The target was 50S ribosomal protein L18 from Candidatus Nitrosopelagicus.

Target sequence: MVTQAKVNTLKILKKASKENDAPIWAKVADFVQKSRSNQKIVNLTRINQTTEDGNAVVITGKILGTGNISHKVSVSSFSISNAAAKKIIESGGEVLKFSEMIEKFPTGKGVKIIG

Starting antibody Fv, each chain numbered sequentially: VH: QVQLVQSGAEVKKPGASVKVSCKASGYTFTNYIIHWVRQAPGQGLEWVGWIIADDGITFYAQKFRGRVTMTRDTSISTAYMELSRLRSDDTAVYYCARRLNVPGIISNAFDPWGRGTLVTVSS VL: QAVLTQPPSVSGAPGQRVTISCTGSSSNNFARSGVHWYQQLPGTAPKLLIYENNERPSGVPDRFSGSKSGTSASLAITGLQAEDEADYYCQSHQLSSGVYVFGGGTQLTVL

Computed backbone of the complex, before any changes:
Amino acid sequence: MVTQAKVNTLKILKKASKENDAPIWAKVADFVQKSRSNQKIVNLTRINQTTEDGNAVVITGKILGTGNISHKVSVSSFSISNAAAKKIIESGGEVLKFSEMIEKFPTGKGVKIIG
Amino acid sequence: QVQLVQSGAEVKKPGASVKVSCKASGYTFTNYIIHWVRQAPGQGLEWVGWIIADDGITFYAQKFRGRVTMTRDTSISTAYMELSRLRSDDTAVYYCARRLNVPGIISNAFDPWGRGTLVTVSS
Amino acid sequence: QAVLTQPPSVSGAPGQRVTISCTGSSSNNFARSGVHWYQQLPGTAPKLLIYENNERPSGVPDRFSGSKSGTSASLAITGLQAEDEADYYCQSHQLSSGVYVFGGGTQLTVL
């Protein structure tokens, strides 16, 4: 099932890819179009292991609060547990909507896709 | 323009509570953390805690745990800090501040700041 | 115990260069965290001068600069002017505890 939120997210991502000459946002849109059964569930241990201080991370799925993170990251996902959000912020990071992530990193420099 | 507008000065007696407000404008309130920082007369800056405007998750400096409560009302883009069981040494200017947002950089600096709310606790 | 130590006061004549130090109580605090600087003019809210050790917000003159080395950070002010007379605070975020820490402040006097 395709929700209006998913449709709006795809529109934003495709527009950003074109406007910023940033293919990464088109790649994110491709992941977002995948069926619900392909949604990723990612914990903080995985994010910590795959990122460096100041990186941005896009997850097309849910972030869970299992594990710890030891540096600043900006994260965007479809959903995030309260525990994960608190730990990311306590470690100096940010929790951003996809539109905010695009505004902050329009060319996609430093942005990783996890999943 | 991004602004944080705080409520007016308060005079309280020891043992009372005070609730300071911080109204945000010029940005999407729910996208940011609001910090609270206080400054006693002639003294330095002291961090009190933060609130995630979106979901209301809070984190307080240990010194204030049990006496401070931070809340928000997203319908009016306003954050609140309530301090209970006031003492004379709680006399201070209480600032709200937003986490800095700049392109490409994740920072824990504070910008902008509210103008502050003087809370005077006297018998 | 996160403590940021600043000298209580510094002074300089107009046109001179002054520096204000900010020293962490733990080297890991500065090795992993950005240091930020605020100017507070009398009777006003703090104003961000420098973030992430050496970045200057729009509108801050380039005679203000910051640096960080090991356990110490420094704010430098060149071409000192009378309006620079203010209190200056450093600030960091302590990664291990999640708390925010300010230095004790430095009163700058322009002679």
């Amino acid at each position: 099932m395709v929700t209006q939120a998913k449709v709006n997210t795809l529109k934003i991502l495709k527009k950003a890819s074109k406007e910023n000459d940033a293919p990464i946002w088109a790649k994110v849109a491709d992941f977002v179009q995948k069926s619900r059964s392909n949604q990723k569930i990612v914990n903080l241990t995985r994010i910590n292991q795959t990122t460096e201080d100041g990186n941005a991370v896009v997850i097309t799925g849910k972030i869970l609060g299992t594990g710890n993170i030891s540096h600043k990251v900006s994260v965007s996902s479809f959903s995030i547990s309260n525990a994960a959000a608190k730990k990311i912020i306590e470690s100096g990071g940010e929790v951003l909507k996809f539109s905010e992530m695009i505004e902050k990193f329009p060319t996609g420099k430093g942005v990783k896709i996890i999943g | 323009q991004v602004q944080l507008v705080q409520s007016g000065a308060e005079v309280k007696k020891p043992g009372a509570s005070v609730k300071v407000s911080c109204k945000a404008s010029g940005y999407t309130f729910t996208n940011y953390i609001i910090h609270w920082v206080r400054q006693a007369p002639g003294q330095g800056l002291e961090w009190v805690g933060w609130i995630i405007a979106d979901d209301g998750i809070t984190f307080y400096a240990q010194k204030f745990r049990g006496r401070v409560t931070m809340t928000r009302d997203t319908s009016i883009s306003t954050a609140y800090m309530e301090l209970s069981r006031l003492r004379s040494d709680d006399t201070a200017v209480y600032y709200c501040a937003r986490r800095l947002n700049v392109p490409g950089i994740i920072s824990n600096a504070f910008d902008p700041w509210g103008r502050g709310t003087l809370v005077t606790v006297s018998s | 115990q996160a403590v940021l130590t600043q000298p209580p006061s510094v002074s300089g004549a107009p046109g001179q260069r002054v520096t204000i130090s900010c020293t962490g109580s733990s080297s890991n605090n500065f090795a992993r965290s950005g240091v930020h600087w605020y100017q507070q003019l009398p009777g006003t809210a703090p104003k961000l001068l420098i973030y992430e050790n050496n970045e200057r917000p729009s509108g801050v003159p380039d005679r203000f600069s910051g640096s960080k080395s090991g356990t110490s950070a420094s704010l430098a002010i060149t071409g000192l002017q009378a309006e620079d007379e203010a209190d200056y605070y450093c600030q960091s975020h302590q990664l291990s505890s999640g708390v925010y820490v300010f230095g004790g402040g430095t009163q700058l006097t322009v002679l």

All structures and outcomes here were computed, and none was checked by experiment.

Round 1 changed heavy Ile33 to Tyr, heavy Arg99 to Tyr and heavy Gly104 to Phe. On the target, the isoleucine had packed against Ile89, the arginine had hydrogen-bonded to the backbone of Gly92 and Gly93, and the glycine had bonded backbone to backbone with Lys104. The predicted consequence for complex formation was a large loss. No reliable binding pose emerged; the added rings may have crowded a close-fitting surface.

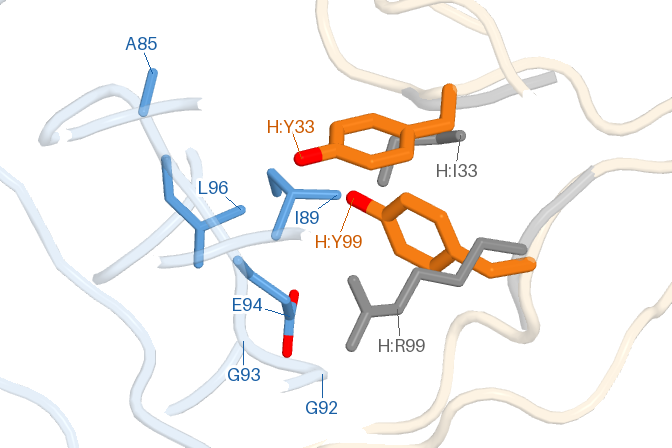
Heavy Arg99 to Tyr and Ile33 to Tyr overlaid on the earlier pose, with old side chains gray, new ones orange, and target residues including Ile89 and Gly92 blue. Throughout, dashed lines are the polar contacts of just the one model drawn; the description keeps to bonds found in a majority of the models.

Round 2 changed heavy Ile105 to Glu and light Glu52 to Arg. The isoleucine's backbone had hydrogen-bonded to target Lys104, and the glutamate had formed a salt bridge with target Lys72. The variant was expected to bind far less tightly than the running best. Its placement was uncertain, though an arginine facing that lysine would plausibly be repelled.

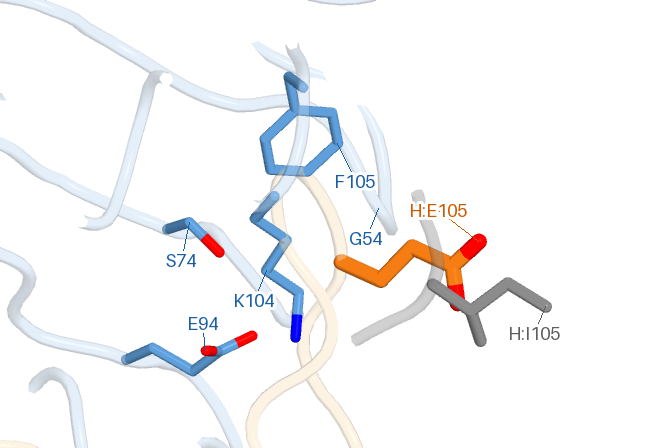
Heavy Ile105 to Glu, overlaid on the earlier pose near target Glu94 and Lys104.

Round 3 changed heavy Thr58 to Glu and heavy Asn101 to Asp. The threonine had grazed target Lys86, and the asparagine had hydrogen-bonded to target Lys104. Applied to this binder, the pair was predicted to be detrimental. Heavy Glu58 remained peripheral, while heavy Asp101 formed a salt bridge with target Lys104. These contacts did not explain the decline.

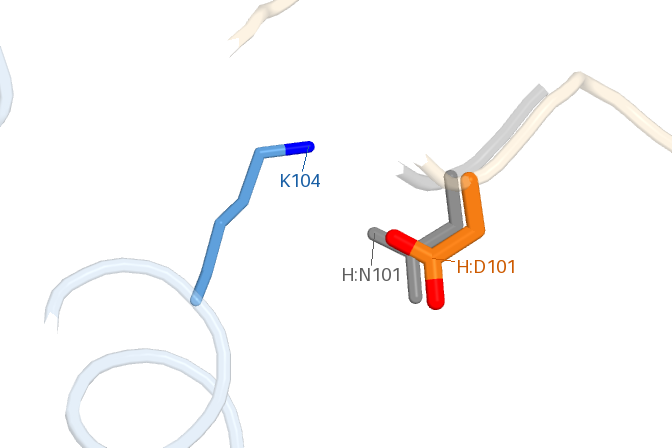
Heavy Asn101 to Asp beside target Lys104.

Round 4 changed heavy Arg99 to Tyr and heavy Val102 to Met. The arginine had bonded to the backbone of target Gly92 and Gly93, and the valine had brushed target Lys104. Under these mutations, predicted affinity moved sharply downward. No dependable pose was found. The tyrosine, shared with round 1, was a likely cause but was never tested alone.

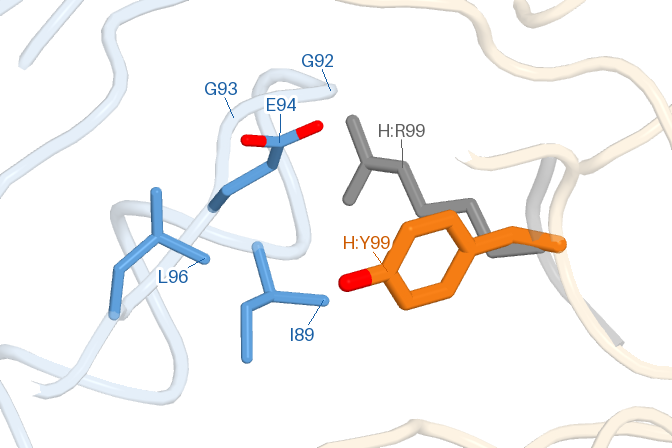
Heavy Arg99 to Tyr near target Gly92, Gly93 and Glu94.

Round 5 changed heavy Asn101 to Trp and light His93 to Lys. The asparagine had bonded to target Lys104; the histidine had bonded to the backbone of target Glu90 and rested against target Ser91. The computed effect on binding was strongly unfavorable. Heavy Trp101 lay against target Glu103 and Lys104, and light Lys93 kept the backbone bond but shifted its packing to target Gly92. Light Leu95 lost its hold on target Ser70 and Ser91, suggesting that the light chain's fit had been disturbed.

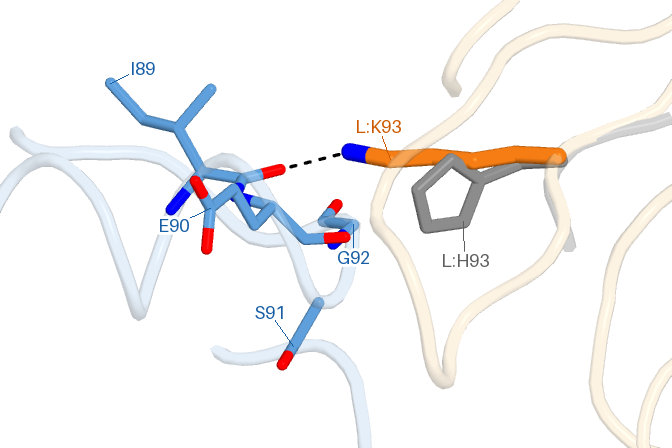
Light His93 to Lys beside target Glu90, Ser91 and Gly92.

Round 6 changed heavy Ile105 to Leu and light Glu52 to Phe. The former had bonded through its backbone to target Lys104, and the latter had paired with target Lys72. If both mutations were made, the binder was predicted to bind much worse. The complex could not be modelled with confidence. Since leucine resembles isoleucine, removal of the glutamate seemed the likelier cause, as in round 2.

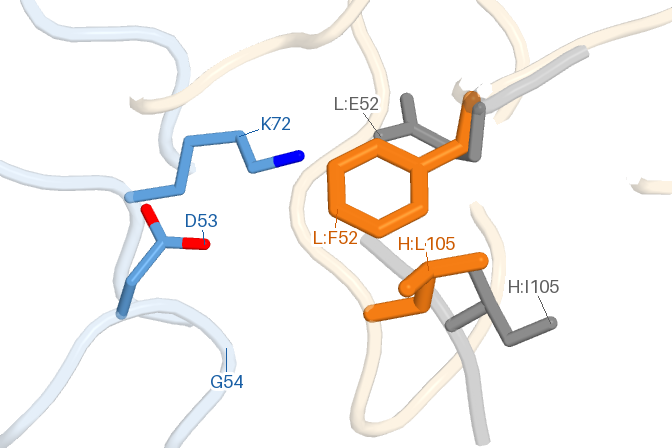
Heavy Ile105 to Leu and light Glu52 to Phe, overlaid on the earlier pose near target Gly54 and Lys72.

Round 7 changed heavy Phe59 to Tyr, heavy Arg99 to Asn and light Leu95 to Tyr. On the target, the phenylalanine had rested on Glu90, the arginine had bonded to Gly92 and Gly93, and the leucine had covered Ser70 and Ser91. For complex formation, the prediction was a large loss. Without a trustworthy pose the cause stayed open, although asparagine may have been too short to reach the target.

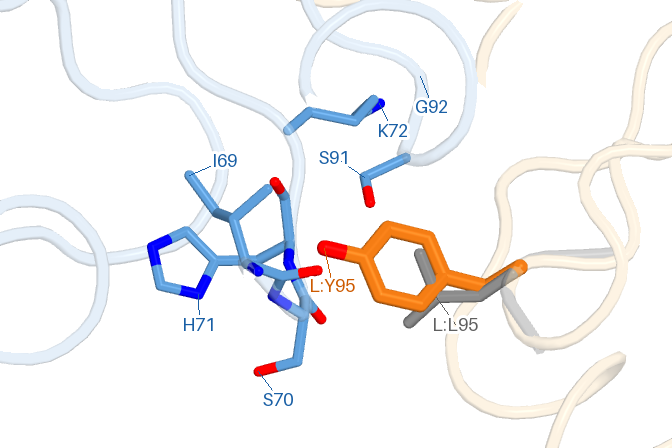
Light Leu95 to Tyr, overlaid on the earlier pose near target Ser70 and Ser91.

Round 8 changed heavy Asn31 to Asp, heavy Ile106 to Tyr and light Gly98 to Val. The asparagine had hydrogen-bonded to target Glu100, and the glycine had skimmed target Glu90. The isoleucine had nestled among target Gly54, Lys72, Val73, Ser74 and Glu94, with a backbone bond to that lysine. This variant was expected to bind much less tightly than the running best. It had no reliable pose. Either charge repulsion near target Glu100 or a bulky ring in the isoleucine's niche could have contributed.

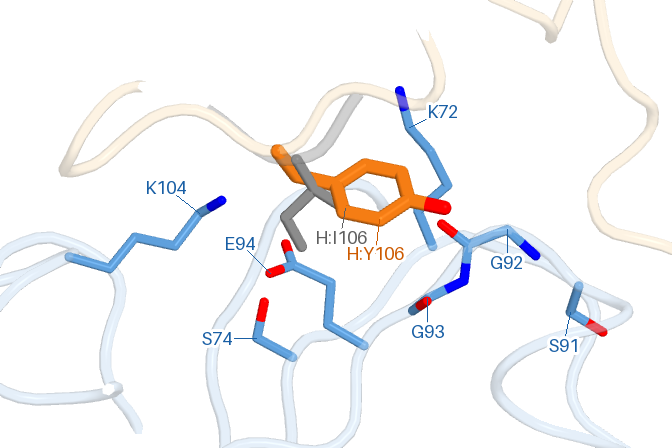
Heavy Ile106 to Tyr, overlaid on the earlier pose near target Lys72, Ser74 and Glu94.

Round 9 changed heavy Arg99 to Lys and light Leu95 to Thr. The arginine had bonded to the backbone of target Gly92 and Gly93, and the leucine had lain against target Ser70 and Ser91. In this binder, the pair was predicted to be beneficial, and both mutations entered the running best. Heavy Lys99 formed a salt bridge with target Glu94, while light Thr95 made only glancing contacts. Trading backbone bonds for a charge pair probably helped, though the threonine's share was unknown.

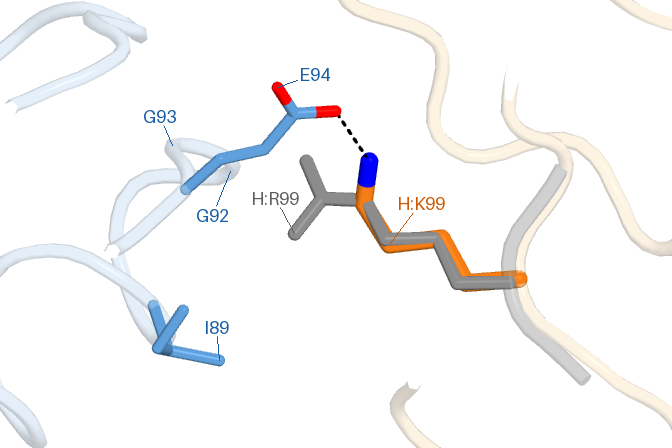
Heavy Arg99 to Lys beside target Gly92, Gly93 and Glu94.

Round 10 changed heavy Lys99 to Arg and light Thr95 to Gly. The lysine had paired with target Glu94, and the threonine had grazed target Ser70, Glu90 and Ser91. Under these mutations, modelled affinity moved downward. Arginine returned to the backbone of target Gly92 and Gly93, and the new glycine made little contact. Heavy Ile57 also lost its packing with target Asn82, and heavy Asn101 its bond to target Lys104. This supported the value of the lysine's salt bridge without isolating it.

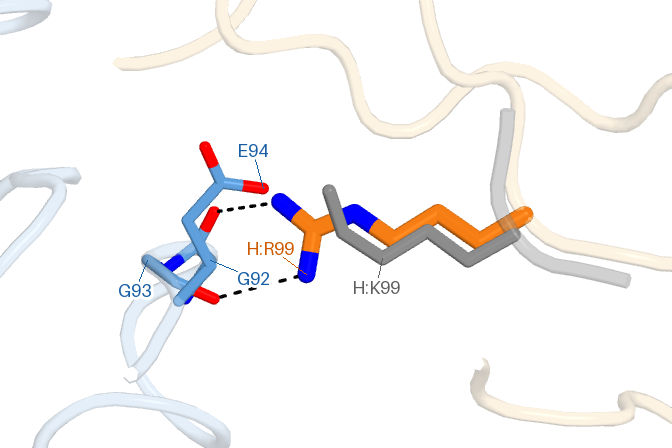
Heavy Lys99 to Arg beside target Gly92, Gly93 and Glu94.

Round 11 changed heavy Lys99 to His and light Glu52 to Tyr. The old residues had formed salt bridges with target Glu94 and Lys72, respectively. The predicted effect on binding was highly unfavorable. No convincing pose remained, perhaps because tyrosine and a mostly neutral histidine could replace neither charge.

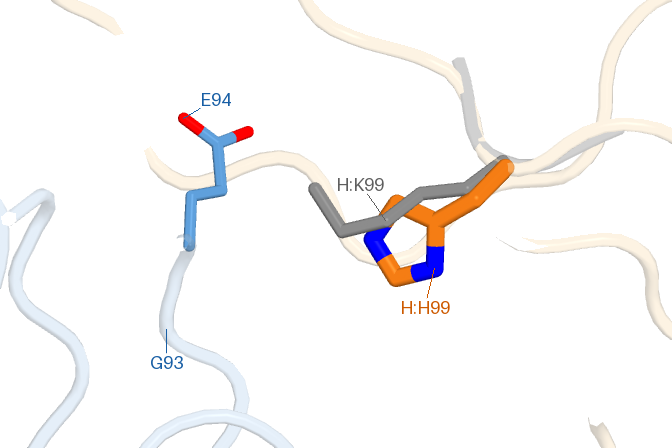
Heavy Lys99 to His, overlaid on the earlier pose near target Gly93 and Glu94.

Round 12 changed heavy Ile106 to Thr and heavy Ser107 to His. The isoleucine had filled its niche around target Val73, and the serine had lightly touched target Glu94. With both made, the binder was expected to bind far worse. Its position on the target was uncertain. The smaller, more polar threonine may have left the niche poorly filled, or the histidine may have crowded it.

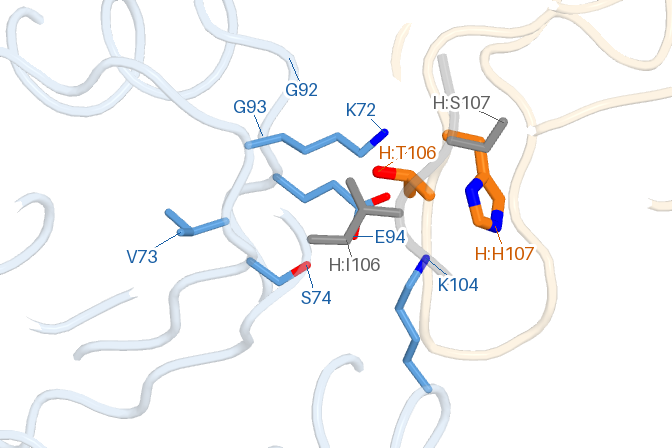
Heavy Ile106 to Thr and Ser107 to His, overlaid on the earlier pose near target Val73 and Glu94.

Round 13 changed heavy Ile106 to His and light Thr95 to Ser. The isoleucine had occupied the same niche, while the threonine had brushed target Ser70, Glu90 and Ser91. The computed consequence for complex formation was a severe loss. Again no pose was dependable. Tyrosine, threonine and histidine at heavy 106 had all accompanied steep declines, suggesting a need for isoleucine's shape and nonpolar surface.

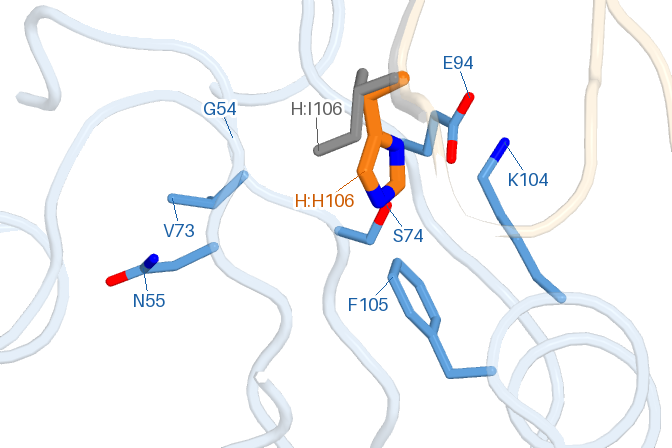
Heavy Ile106 to His, overlaid on the earlier pose near target Gly54, Val73 and Ser74.

Round 14 changed heavy Tyr32 to His and heavy Asp55 to Leu. Neither old residue had touched the target consistently. The variant was expected to bind more tightly than the running best, and replaced it. Heavy His32 still made no lasting contact, heavy Leu55 just reached target Asn82 and Ala85, and heavy Asn101 lost its bond to target Lys104. A nonpolar residue may have suited the edge of that target helix, but the contacts did not account for the gain.

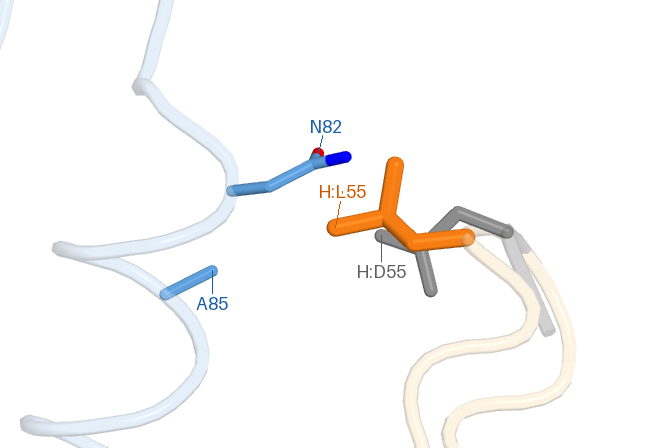
Heavy Asp55 to Leu beside target Asn82 and Ala85.

Round 15 changed heavy Asn108 to Thr and light Thr95 to Gln. The asparagine had packed against target Gly92 and bonded to its backbone; the threonine by now rested on target Ser70 and Ser91. Applied together, the mutations were predicted to be roughly neutral, and neither was kept. Heavy Thr108 retained only the packing, while light Gln95 added hydrogen bonds to target Ser91 and the backbone of target Ile69. Elsewhere, heavy Lys99 and Asn101 gained hydrogen bonds and heavy Ile106 lost its backbone bond, so gains and losses may have cancelled.

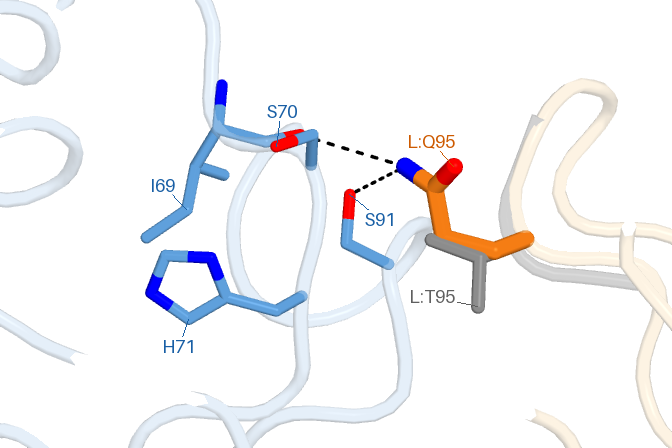
Light Thr95 to Gln beside target Ile69, Ser70 and Ser91.

Round 16 changed heavy Ile52 to Phe, heavy Ile57 to Val and heavy Asn101 to Leu. The first had lain against target Ile89, the second against target Asn82 and Lys86, and the third had only grazed target Lys104. Under these mutations, predicted affinity moved upward, and all three joined the running best. Heavy Phe52 spanned target Ile89 and Val95, heavy Val57 kept target Asn82, and heavy Leu101 settled on target Leu96. Heavy Trp50 also gained packing with target Lys86, and heavy Asp54 a salt bridge with target Lys97. Covering the nonpolar side chains of the target's strand was a plausible reason, though no single mutation could be credited.

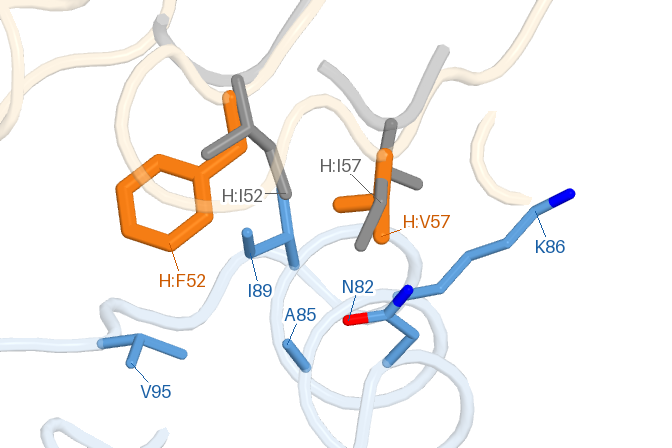
Heavy Ile57 to Val and Ile52 to Phe beside target Asn82, Ile89 and Val95.

Round 17 changed heavy Phe52 to Tyr and heavy Ile105 to Thr. The phenylalanine had covered target Ile89 and Val95, and the isoleucine's backbone had bonded to target Lys104. The computed effect on binding was about nil, and the running best stayed. Heavy Tyr52 kept the packing and added a hydrogen bond to the backbone of target Val95, while heavy Thr105 preserved the backbone bond. The added bond may only have repaid the cost of taking the hydroxyl out of water.

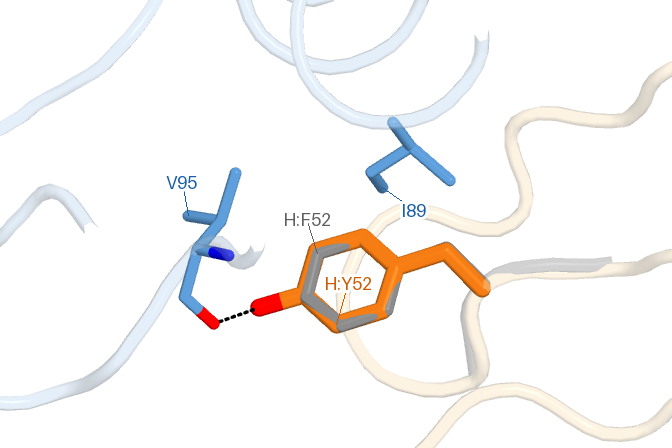
Heavy Phe52 to Tyr beside target Ile89 and Val95.

The best design overall came from round 16. It carried heavy His32, Phe52, Leu55, Val57, Lys99 and Leu101 with light Thr95, and was predicted to bind far better than the start, through a confidently modelled interface.

Final sequences: VH: QVQLVQSGAEVKKPGASVKVSCKASGYTFTNHIIHWVRQAPGQGLEWVGWIFADLGVTFYAQKFRGRVTMTRDTSISTAYMELSRLRSDDTAVYYCARKLLVPGIISNAFDPWGRGTLVTVSS VL: QAVLTQPPSVSGAPGQRVTISCTGSSSNNFARSGVHWYQQLPGTAPKLLIYENNERPSGVPDRFSGSKSGTSASLAITGLQAEDEADYYCQSHQTSSGVYVFGGGTQLTVL

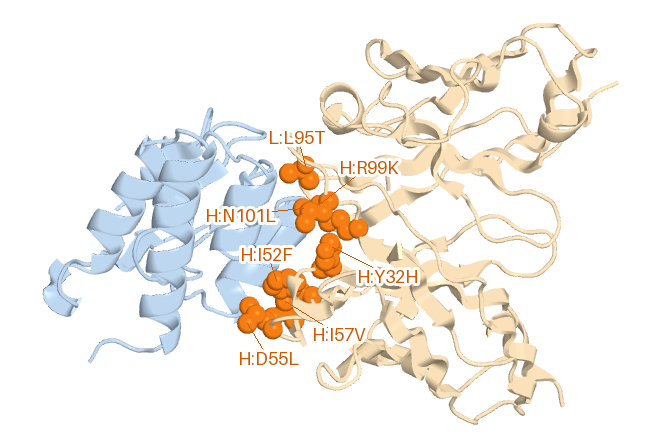
The final complex, with the target pale blue, the binder pale orange and the side chains that differ from the start as orange spheres.

The predictions favored an interface carried mostly by the heavy chain. They preferred lysine at heavy 99 facing target Glu94, and isoleucine at heavy 106 in the niche around target Val73. They also favored nonpolar cover for the target's helix and strand: heavy Ile33 and Trp50 on target Ile89, an aromatic ring at heavy 52 reaching target Val95, and leucine at heavy 101 on target Leu96. Around these, heavy Asp54 paired with target Lys97, the backbone of heavy 102, 104 and 105 held target Lys104, and light His93 bonded to the backbone of target Glu90.

The predictions disfavored uncharged residues at heavy 99, aromatic or polar ones at heavy 106, and replacement of light Glu52, although its salt bridge was not among the final contacts. Extra polar bonds did not reliably help. Because mutations always came in groups, each preference was an inference, but the favored course was to keep the charge pairs and backbone bonds while extending well-fitted nonpolar contact.